# Residue replacements in a nanobody designed against an HNH endonuclease domain protein

The target is an HNH endonuclease domain protein from Leptospira.

Target sequence: MKSNSRKKRKKIYKFKAEDFYQILDRQDYRCILTGRELLPENTNSEHIVPLRKGGNHEFNNICHVVAPLSKLKRYYTEEEIVHLAADIIKWKGEDYGYKEIQINFKKKK

Starting nanobody binder, numbered sequentially rather than by an antibody scheme: EVQLLESGGGEVQPGGSLRLSCAASGFTVSSNPMSWYRQAPGKQREWVSTILGETIRVYAESVKGRFTISRDNAKNTLYLQMSSLRAEDTAVYYCAAAVREPGGLPLGGYIWRRYWGQGTLVTVKP

The predicted pose of the binder on its target:
């Protein structure tokens, strides 16, 4: 693969197996979004700040989530996902057994 | 009560070897992720190695090929075998565990809680 800047020597970060386990340990083996137990087989890696939101591909911008939430975290920030989750529980939570849950959004003053 | 007690630190010449031990109580070392970290004077604590399950043993690049993480399930003890020691390996070495605890998320599930030992000093003489 060639580019107009082929004389430019820029090291590209490559995600390695050791990085995966180091990040898993950094997160105390918890999904960054849900706190659920992470194991190698149920874990996907995503960016803390999604690339489309200006994040860079680098070790310190990688996090782990449970696989079902991987696509959300790929494209959305944690804050956006938290707001969507609150909306889902508020609208549908009782249908699935989440009764008497209080969700209080604190508005800015 | 979860406790981690490190031992085996000391002074060693460059090129020498040491084996660090971490005696665990309150949980089973074979069932939980365990790691070694180290902190040199004036520096941030850095990850050294992690053991997970039967097959996963991973190392920081700076120690790969020189350090070996292992455990003895009968003694409930984690080890770090260090060889070819260098001056830059001088640090306080910490044992760390992630322990699965009940009472996590609704509808079942567990949380992992991080525990640390007090540390053991390794000094590699100039």
């Amino acid at each position: 693969m060639k580019s107009n800047s082929r004389k430019k020597r820029k090291k590209i970060y490559k995600f390695k197996a050791e990085d995966f386990y180091q990040i898993l340990d950094r997160q105390d083996y918890r999904c960054i979004l849900t706190g659920r137990e992470l194991l190698p087989e149920n874990t996907n890696s995503e960016h803390i700040v999604p690339l489309r939101k200006g994040g860079n591909h680098e070790f310190n911008n990688i996090c782990h989530v449970v696989a079902p939430l991987s696509k959300l975290k790929r494209y959305y920030t944690e804050e956006e996902i938290v707001h969507l989750a609150a909306d889902i529980i508020k609208w549908k939570g009782e249908d699935y057994g989440y009764k008497e849950i209080q969700i209080n959004f604190k508005k800015k003053k | 009560e979860v406790q981690l007690l490190e031992s085996g630190g000391g002074e060693v010449q460059p090129g020498g070897s040491l084996r660090l031990s971490c005696a665990a109580s309150g949980f089973t070392v074979s069932s939980n992720p365990m790691s070694w970290y180290r902190q040199a004077p004036g520096k941030q604590r850095e990850w050294v190695s992690t053991i997970l399950g039967e097959t996963i043993r991973v190392y920081a690049e700076s120690v790969k090929g020189r350090f070996t993480i292992s455990r003895d399930n009968a003694k409930n003890t984690l080890y770090l075998q260090m060889s070819s020691l260098r001056a830059e390996d001088t640090a306080v070495y910490y044992c760390a565990a992630a322990v699965r605890e009940p009472g996590g998320l609704p509808l079942g599930g567990y949380i992992w809680r991080r525990y640390w030992g007090q540390g053991t000093l390794v000094t590699v003489k100039p």

All structures and binding effects described here are computed, not measured.

Step 1. The starting binder is the first template, meaning the best design so far, and receives T55→D and I56→T in CDR2. T55 has no steady target contact, while I56 rests against target Y21. Predicted binding falls far below that of the template. The variant cannot be placed reliably on the target. Poorer hydrophobic cover for Y21 may contribute, as may the added negative charge.

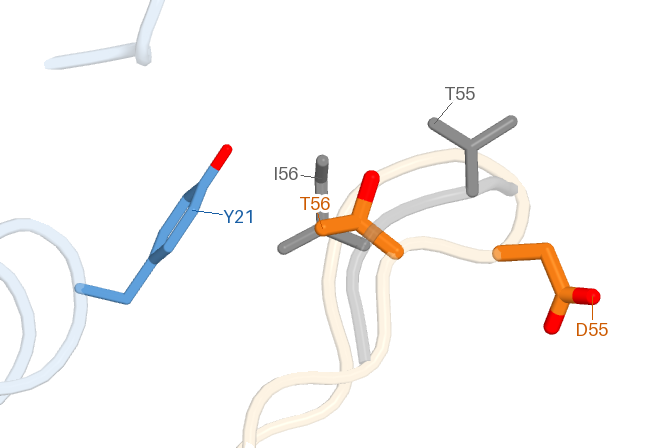
Binder replacements T55→D and I56→T near target Y21, with old side chains in gray, new ones in orange and target residues in blue. Dashes in these pictures mark polar contacts in a single prediction; the discussion ignores those that don't recur across predictions.

Step 2. L105→E and P106→N alter CDR3, where L105 lies against target R36 and P106 grazes target R36 and Y98. Their predicted effect is to reduce binding greatly, and no dependable complex emerges. Although glutamate could in principle pair with arginine, the loop may rely more on leucine's nonpolar surface or proline's rigidity.

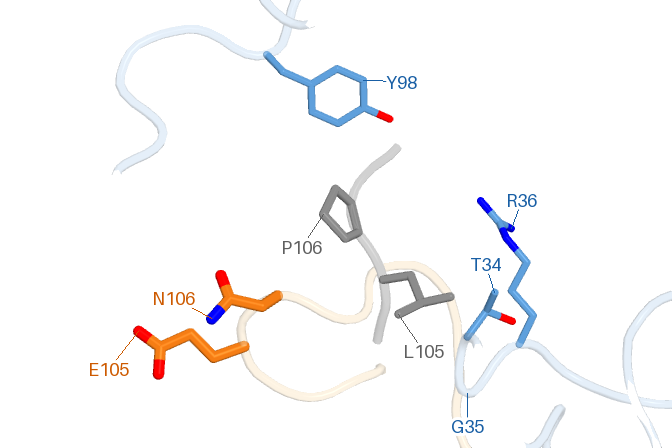
L105→E and P106→N, overlaid on the template's pose, with target T34, G35, R36 and Y98.

Step 3. Y59→H in CDR2 is combined with L105→V in CDR3. Y59 only brushes target E18, and L105 contacts target R36. With these replacements, computed binding comes out weaker than for the template. The new contacts are uncertain. The shorter valine may reach R36 less well, but its effect cannot be separated from that of the histidine.

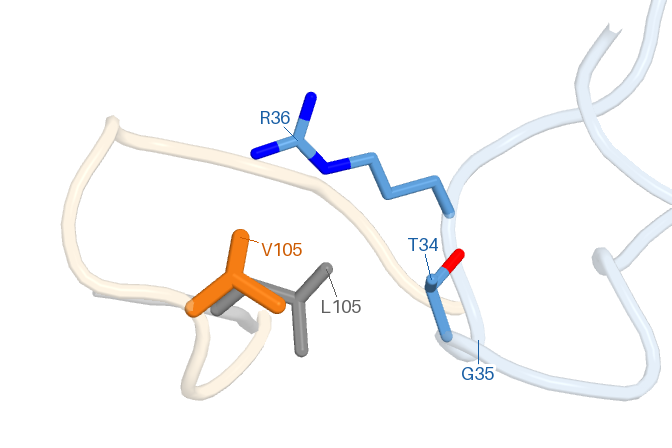
L105→V beside target T34, G35 and R36.

Step 4. I56→T is now made alone, changing a CDR2 side chain that sits against target Y21. Binding is expected to decrease sharply relative to the template, and the binder has no well-defined placement. This replacement is therefore enough for a large loss without T55→D, probably because the smaller, more polar threonine covers the aromatic ring poorly.

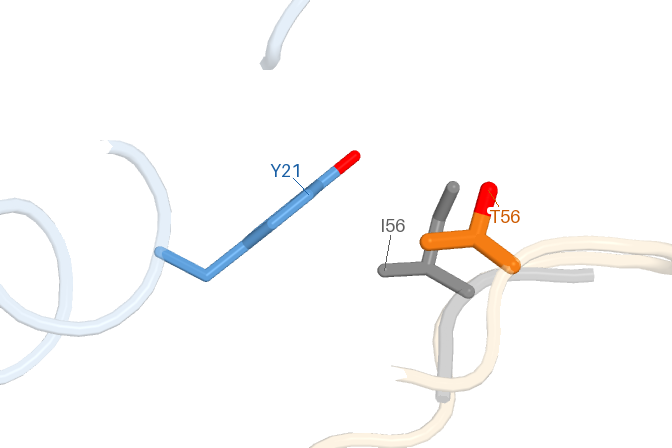
I56→T next to target Y21.

Step 5. CDR3 receives L107→G and Y110→K. Both old residues make only marginal contact, L107 with target Y98 and Y110 with target E37. Predicted binding rises far above that of the template, and this variant becomes the new template. The G107 backbone hydrogen-bonds to target R36, while K110 lies against target E37 and forms a backbone-to-backbone hydrogen bond with it. Glycine's flexibility may let CDR3 settle along the target loop, and lysine suits an acidic neighbour, but neither replacement can be credited alone.

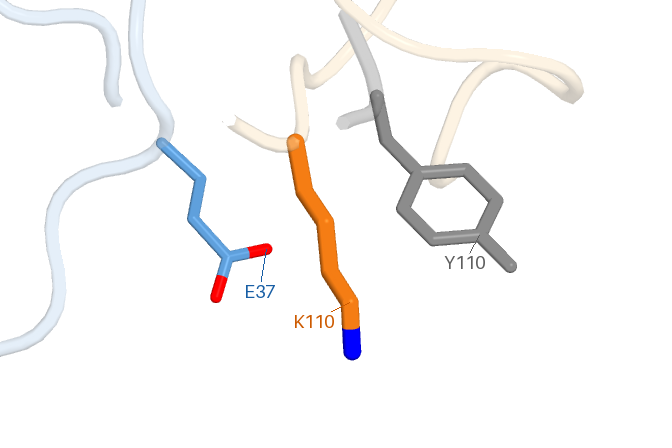
Y110→K alongside target E37.

Step 6. R114→Y replaces a CDR3 arginine that forms salt bridges with target D25 and D28, hydrogen-bonds to the D25 backbone and leans on D28. The modelled effect is a large reduction in binding, with no trustworthy arrangement of the partners. Neutral tyrosine cannot form salt bridges, which likely leaves this acidic patch without a countercharge.

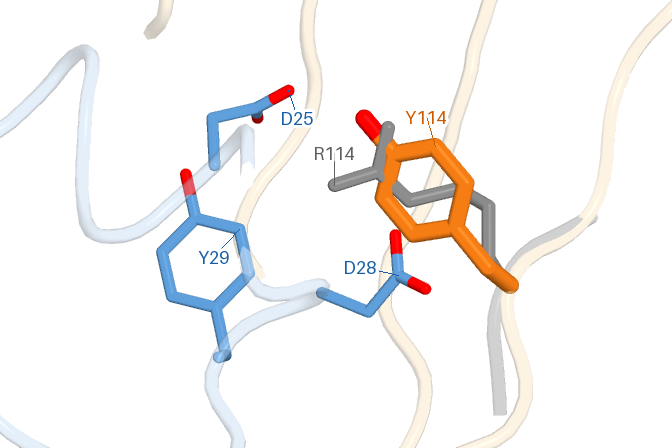
R114→Y, overlaid on the template's pose, with target D25, D28 and Y29.

Step 7. V58→F in CDR2 accompanies G109→D in CDR3. V58 fits against target E18 and Y21, whereas G109 lightly touches target R36. With this pair, predicted binding comes out far weaker than for the template, and the interface is unresolved. Phenylalanine may be too large for the valine's space, or aspartate may restrict a loop shape that glycine allows.

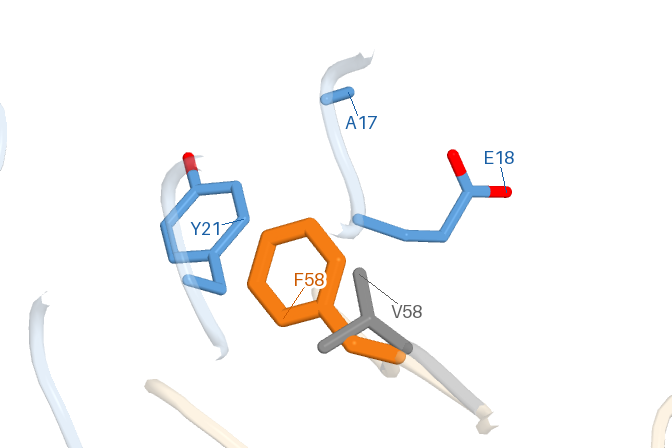
V58→F, overlaid on the template's pose, with target A17, E18 and Y21.

Step 8. K110→P changes the CDR3 lysine that lies along target E37 and shares a backbone hydrogen bond with it. Binding is expected to drop steeply relative to the template. No reliable bound structure results. Proline lacks an amide hydrogen and constrains the main chain, either of which could disrupt the pairing with E37.

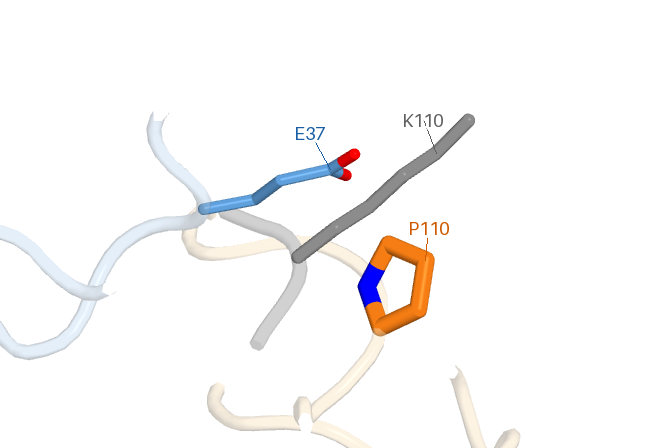
K110→P beside target E37.

Step 9. P33→L replaces the CDR1 proline that rests on target Y29. Computed binding goes far down against the template, and the binder's position becomes uncertain. A compact proline ring often fits well against an aromatic side chain, and the longer leucine may crowd Y29 or alter the shape of CDR1.

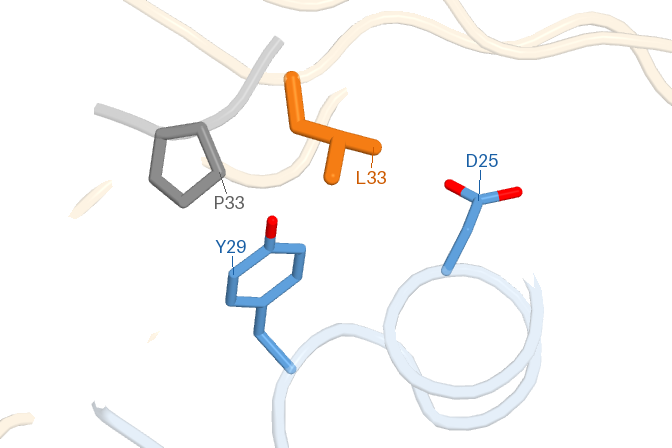
P33→L with target D25 and Y29.

Step 10. A98→E and K110→D are made together in CDR3. A98 contacts target Y29, and K110 contacts target E37, partly through backbone pairing. The predicted effect is to weaken binding greatly, leaving no credible docking. Both replacements add negative charge near an acidic surface that includes target D25, D28 and E37, so repulsion is plausible, though their shares are unknown.

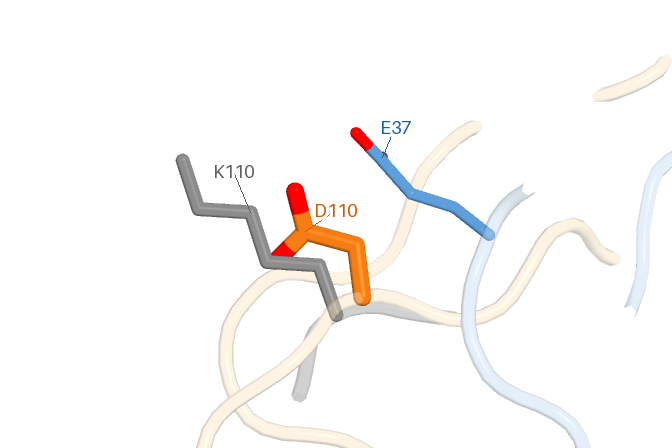
K110→D, overlaid on the template's pose, with target E37.

Step 11. R100→S replaces the CDR3 arginine that forms a salt bridge with target E37. With serine here, modelled binding comes out much weaker than for the template. Contacts cannot be assigned with confidence, but serine has neither the charge nor the reach to keep the bridge, which probably explains the loss.

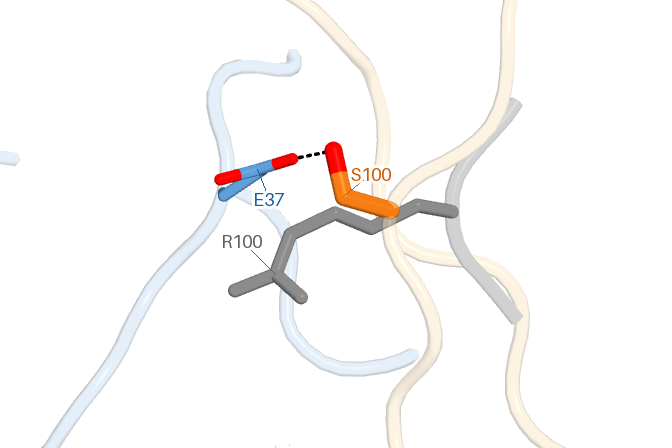
R100→S near target E37.

Step 12. CDR2 receives L52→W and I56→Q. L52 nestles against target Y21 and P40, and I56 also meets Y21. Binding is expected to decrease greatly relative to the template, and no clear binding geometry is found. Tryptophan may overfill the space, while glutamine puts a polar group where threonine was already poorly tolerated. Either could be responsible.

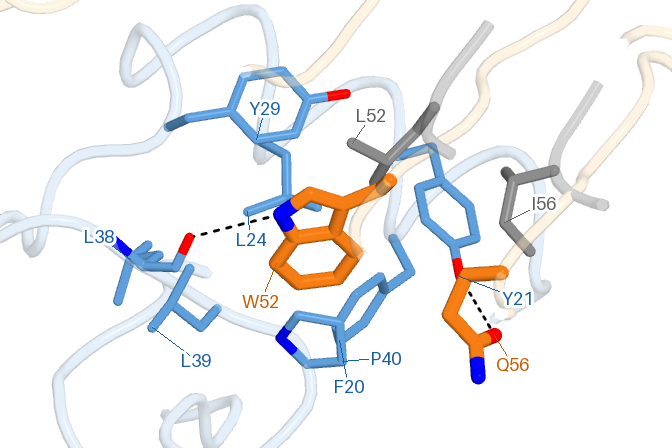
L52→W and I56→Q among target F20, Y21, L24, Y29, L38, L39 and P40.

Step 13. I111→P alters a CDR3 residue that only skims target R30, G35 and E37. Predicted binding is far lower than the template's. P111 still grazes R30, but binder L105 loses its packing against target R36, and binder K110 loses both its packing and its backbone hydrogen bond with E37. Proline appears to reshape the loop, so a residue with little direct contact may still position its neighbours.

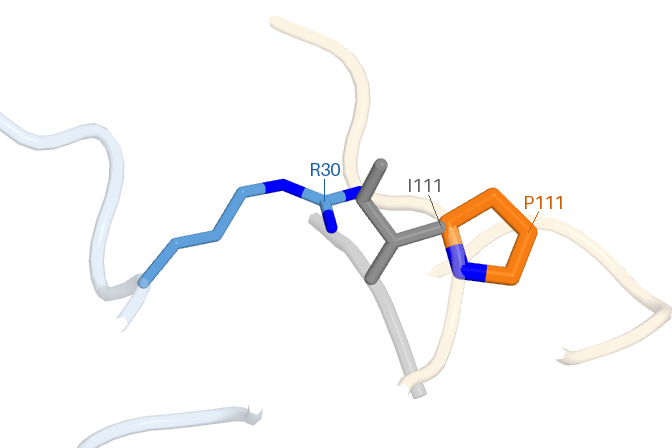
I111→P near target R30, with the old binder overlaid on the new pose.

Step 14. I56→Y in CDR2 is paired with A98→H in CDR3. The old side chains lie against target Y21 and Y29, respectively. The computed effect is a large loss of binding, without a dependable model of the complex. Both replacements introduce rings where smaller aliphatic groups meet target tyrosines, so crowding at either site is possible.

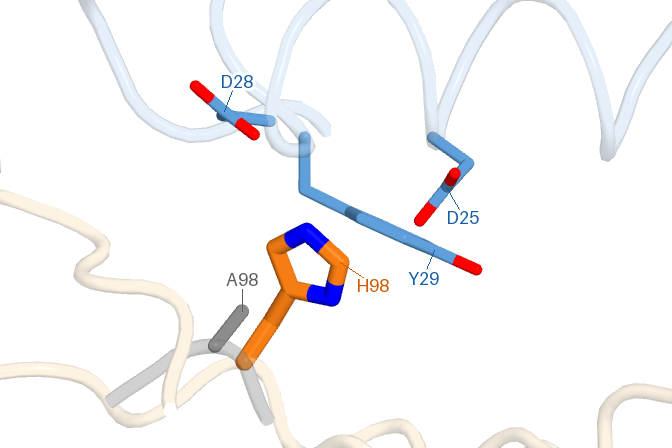
A98→H with target D25, D28 and Y29.

Step 15. R100→A again changes the binder arginine that pairs with target E37. With alanine, predicted binding comes out far weaker than for the template, and the binder's placement is unclear. Alanine and serine fare alike, which points to the missing long, charged side chain rather than to any peculiarity of serine.

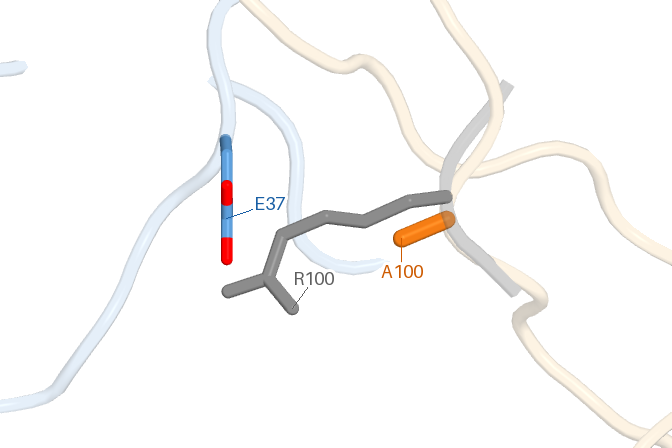
R100→A near target E37.

Step 16. L52→F and R100→M change the binder's hydrophobic contact with target Y21 and P40 and its salt bridge with target E37, respectively. Binding is expected to fall far below the template's. The binder docks differently: F52 contacts target Y21, L24, Y29 and P40, and M100 lies against target F15, K16 and A17. These new contacts apparently do not compensate for the original arrangement. Loss of charge at position 100 fits steps 11 and 15, although F52 may also contribute.

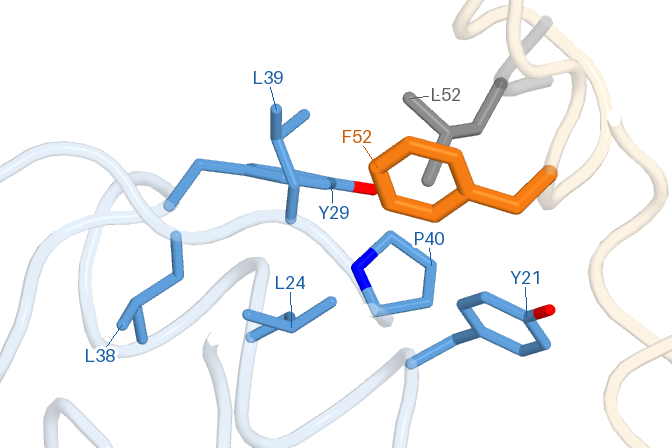
L52→F among target Y21, L24, Y29, L38, L39 and P40.

Step 17. Y59→N replaces a CDR2 tyrosine in glancing contact with target E18. Predicted binding is essentially flat, and the template from step 5 is retained. N59 is similarly peripheral to E18, suggesting that the ring contributes little. Elsewhere, binder L105 gains contact with target G35, and binder W112 loses a hydrogen bond to the target L38 backbone.

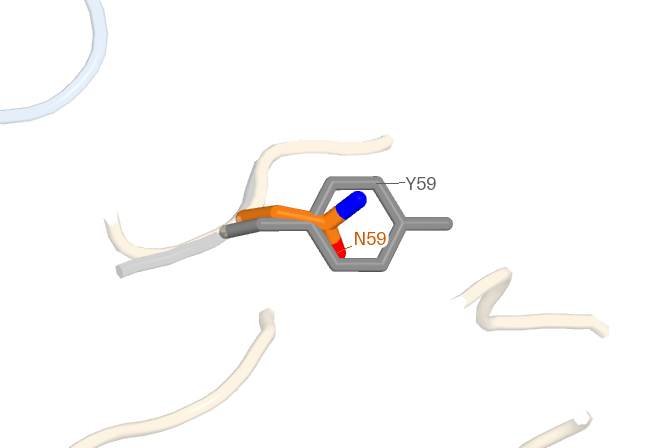
Y59→N, with no target residue close enough to be drawn.

Step 18. W112→R replaces a CDR3 tryptophan that lies against target Y29 and E37, hydrogen-bonds to the backbones of target Y29 and L38, and bonds through its own backbone to target R30. The predicted effect is to improve binding greatly, and the variant becomes the template. R112 gives up those hydrogen bonds and the Y29 packing, but rests against E37 and forms a salt bridge with it. Binder L105 gains contact with target G35, while binder K110 loses its packing against E37 and keeps the backbone bond. Charge pairing at E37 likely outweighs what the tryptophan supplied.

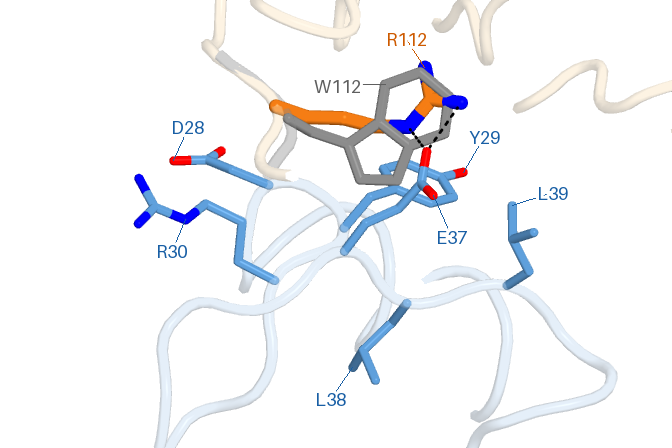
W112→R with target D28, Y29, R30, E37, L38 and L39.

The best design overall is that of step 18. It carries L107→G, Y110→K and W112→R and is predicted to bind far better than the starting binder, with a confidently modelled interface.

Final sequence: EVQLLESGGGEVQPGGSLRLSCAASGFTVSSNPMSWYRQAPGKQREWVSTILGETIRVYAESVKGRFTISRDNAKNTLYLQMSSLRAEDTAVYYCAAAVREPGGLPGGGKIRRRYWGQGTLVTVKP

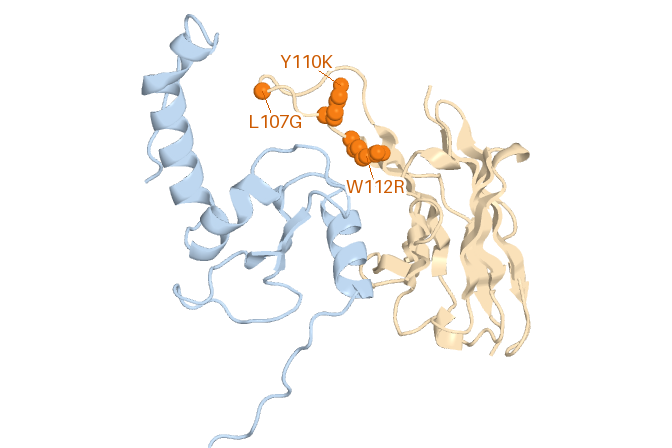
The whole final complex, with the target in pale blue, the binder in pale orange and side chains that differ from the start as orange spheres.

For this target, the predictions favor long, positively charged binder side chains opposite the acidic residues. Binder R100 and R112 pair with target E37, and binder R114 with target D25 and D28. Binder S35, Y37 and T50 also hydrogen-bond to D25, binder W47 covers target Q22 and D25, and binder K64 pairs with target E18, although no step tests these supporting positions.

Around the target's tyrosines, the predictions favor nonpolar side chains of modest size: binder L52, I56 and V58 against Y21, and binder P33 and A98 against Y29. They also favor a CDR3 that follows the target loop closely. Binder L105 lies against target G35 and R36, and binder I111 against target R30. The jointly introduced G107 and K110 supply backbone hydrogen bonds, the former to target R36 and Y98 and the latter to target E37. Binder position 59 appears more permissive, at least toward asparagine.

Single replacements argue against removing the charge at binder position 100 or 114, placing proline at 110 or 111, or using threonine at 56 or leucine at 33. With less certainty, because the evidence comes from paired replacements, the predictions also disfavor acidic residues in CDR3 and bulky rings at 52, 56, 58 or 98.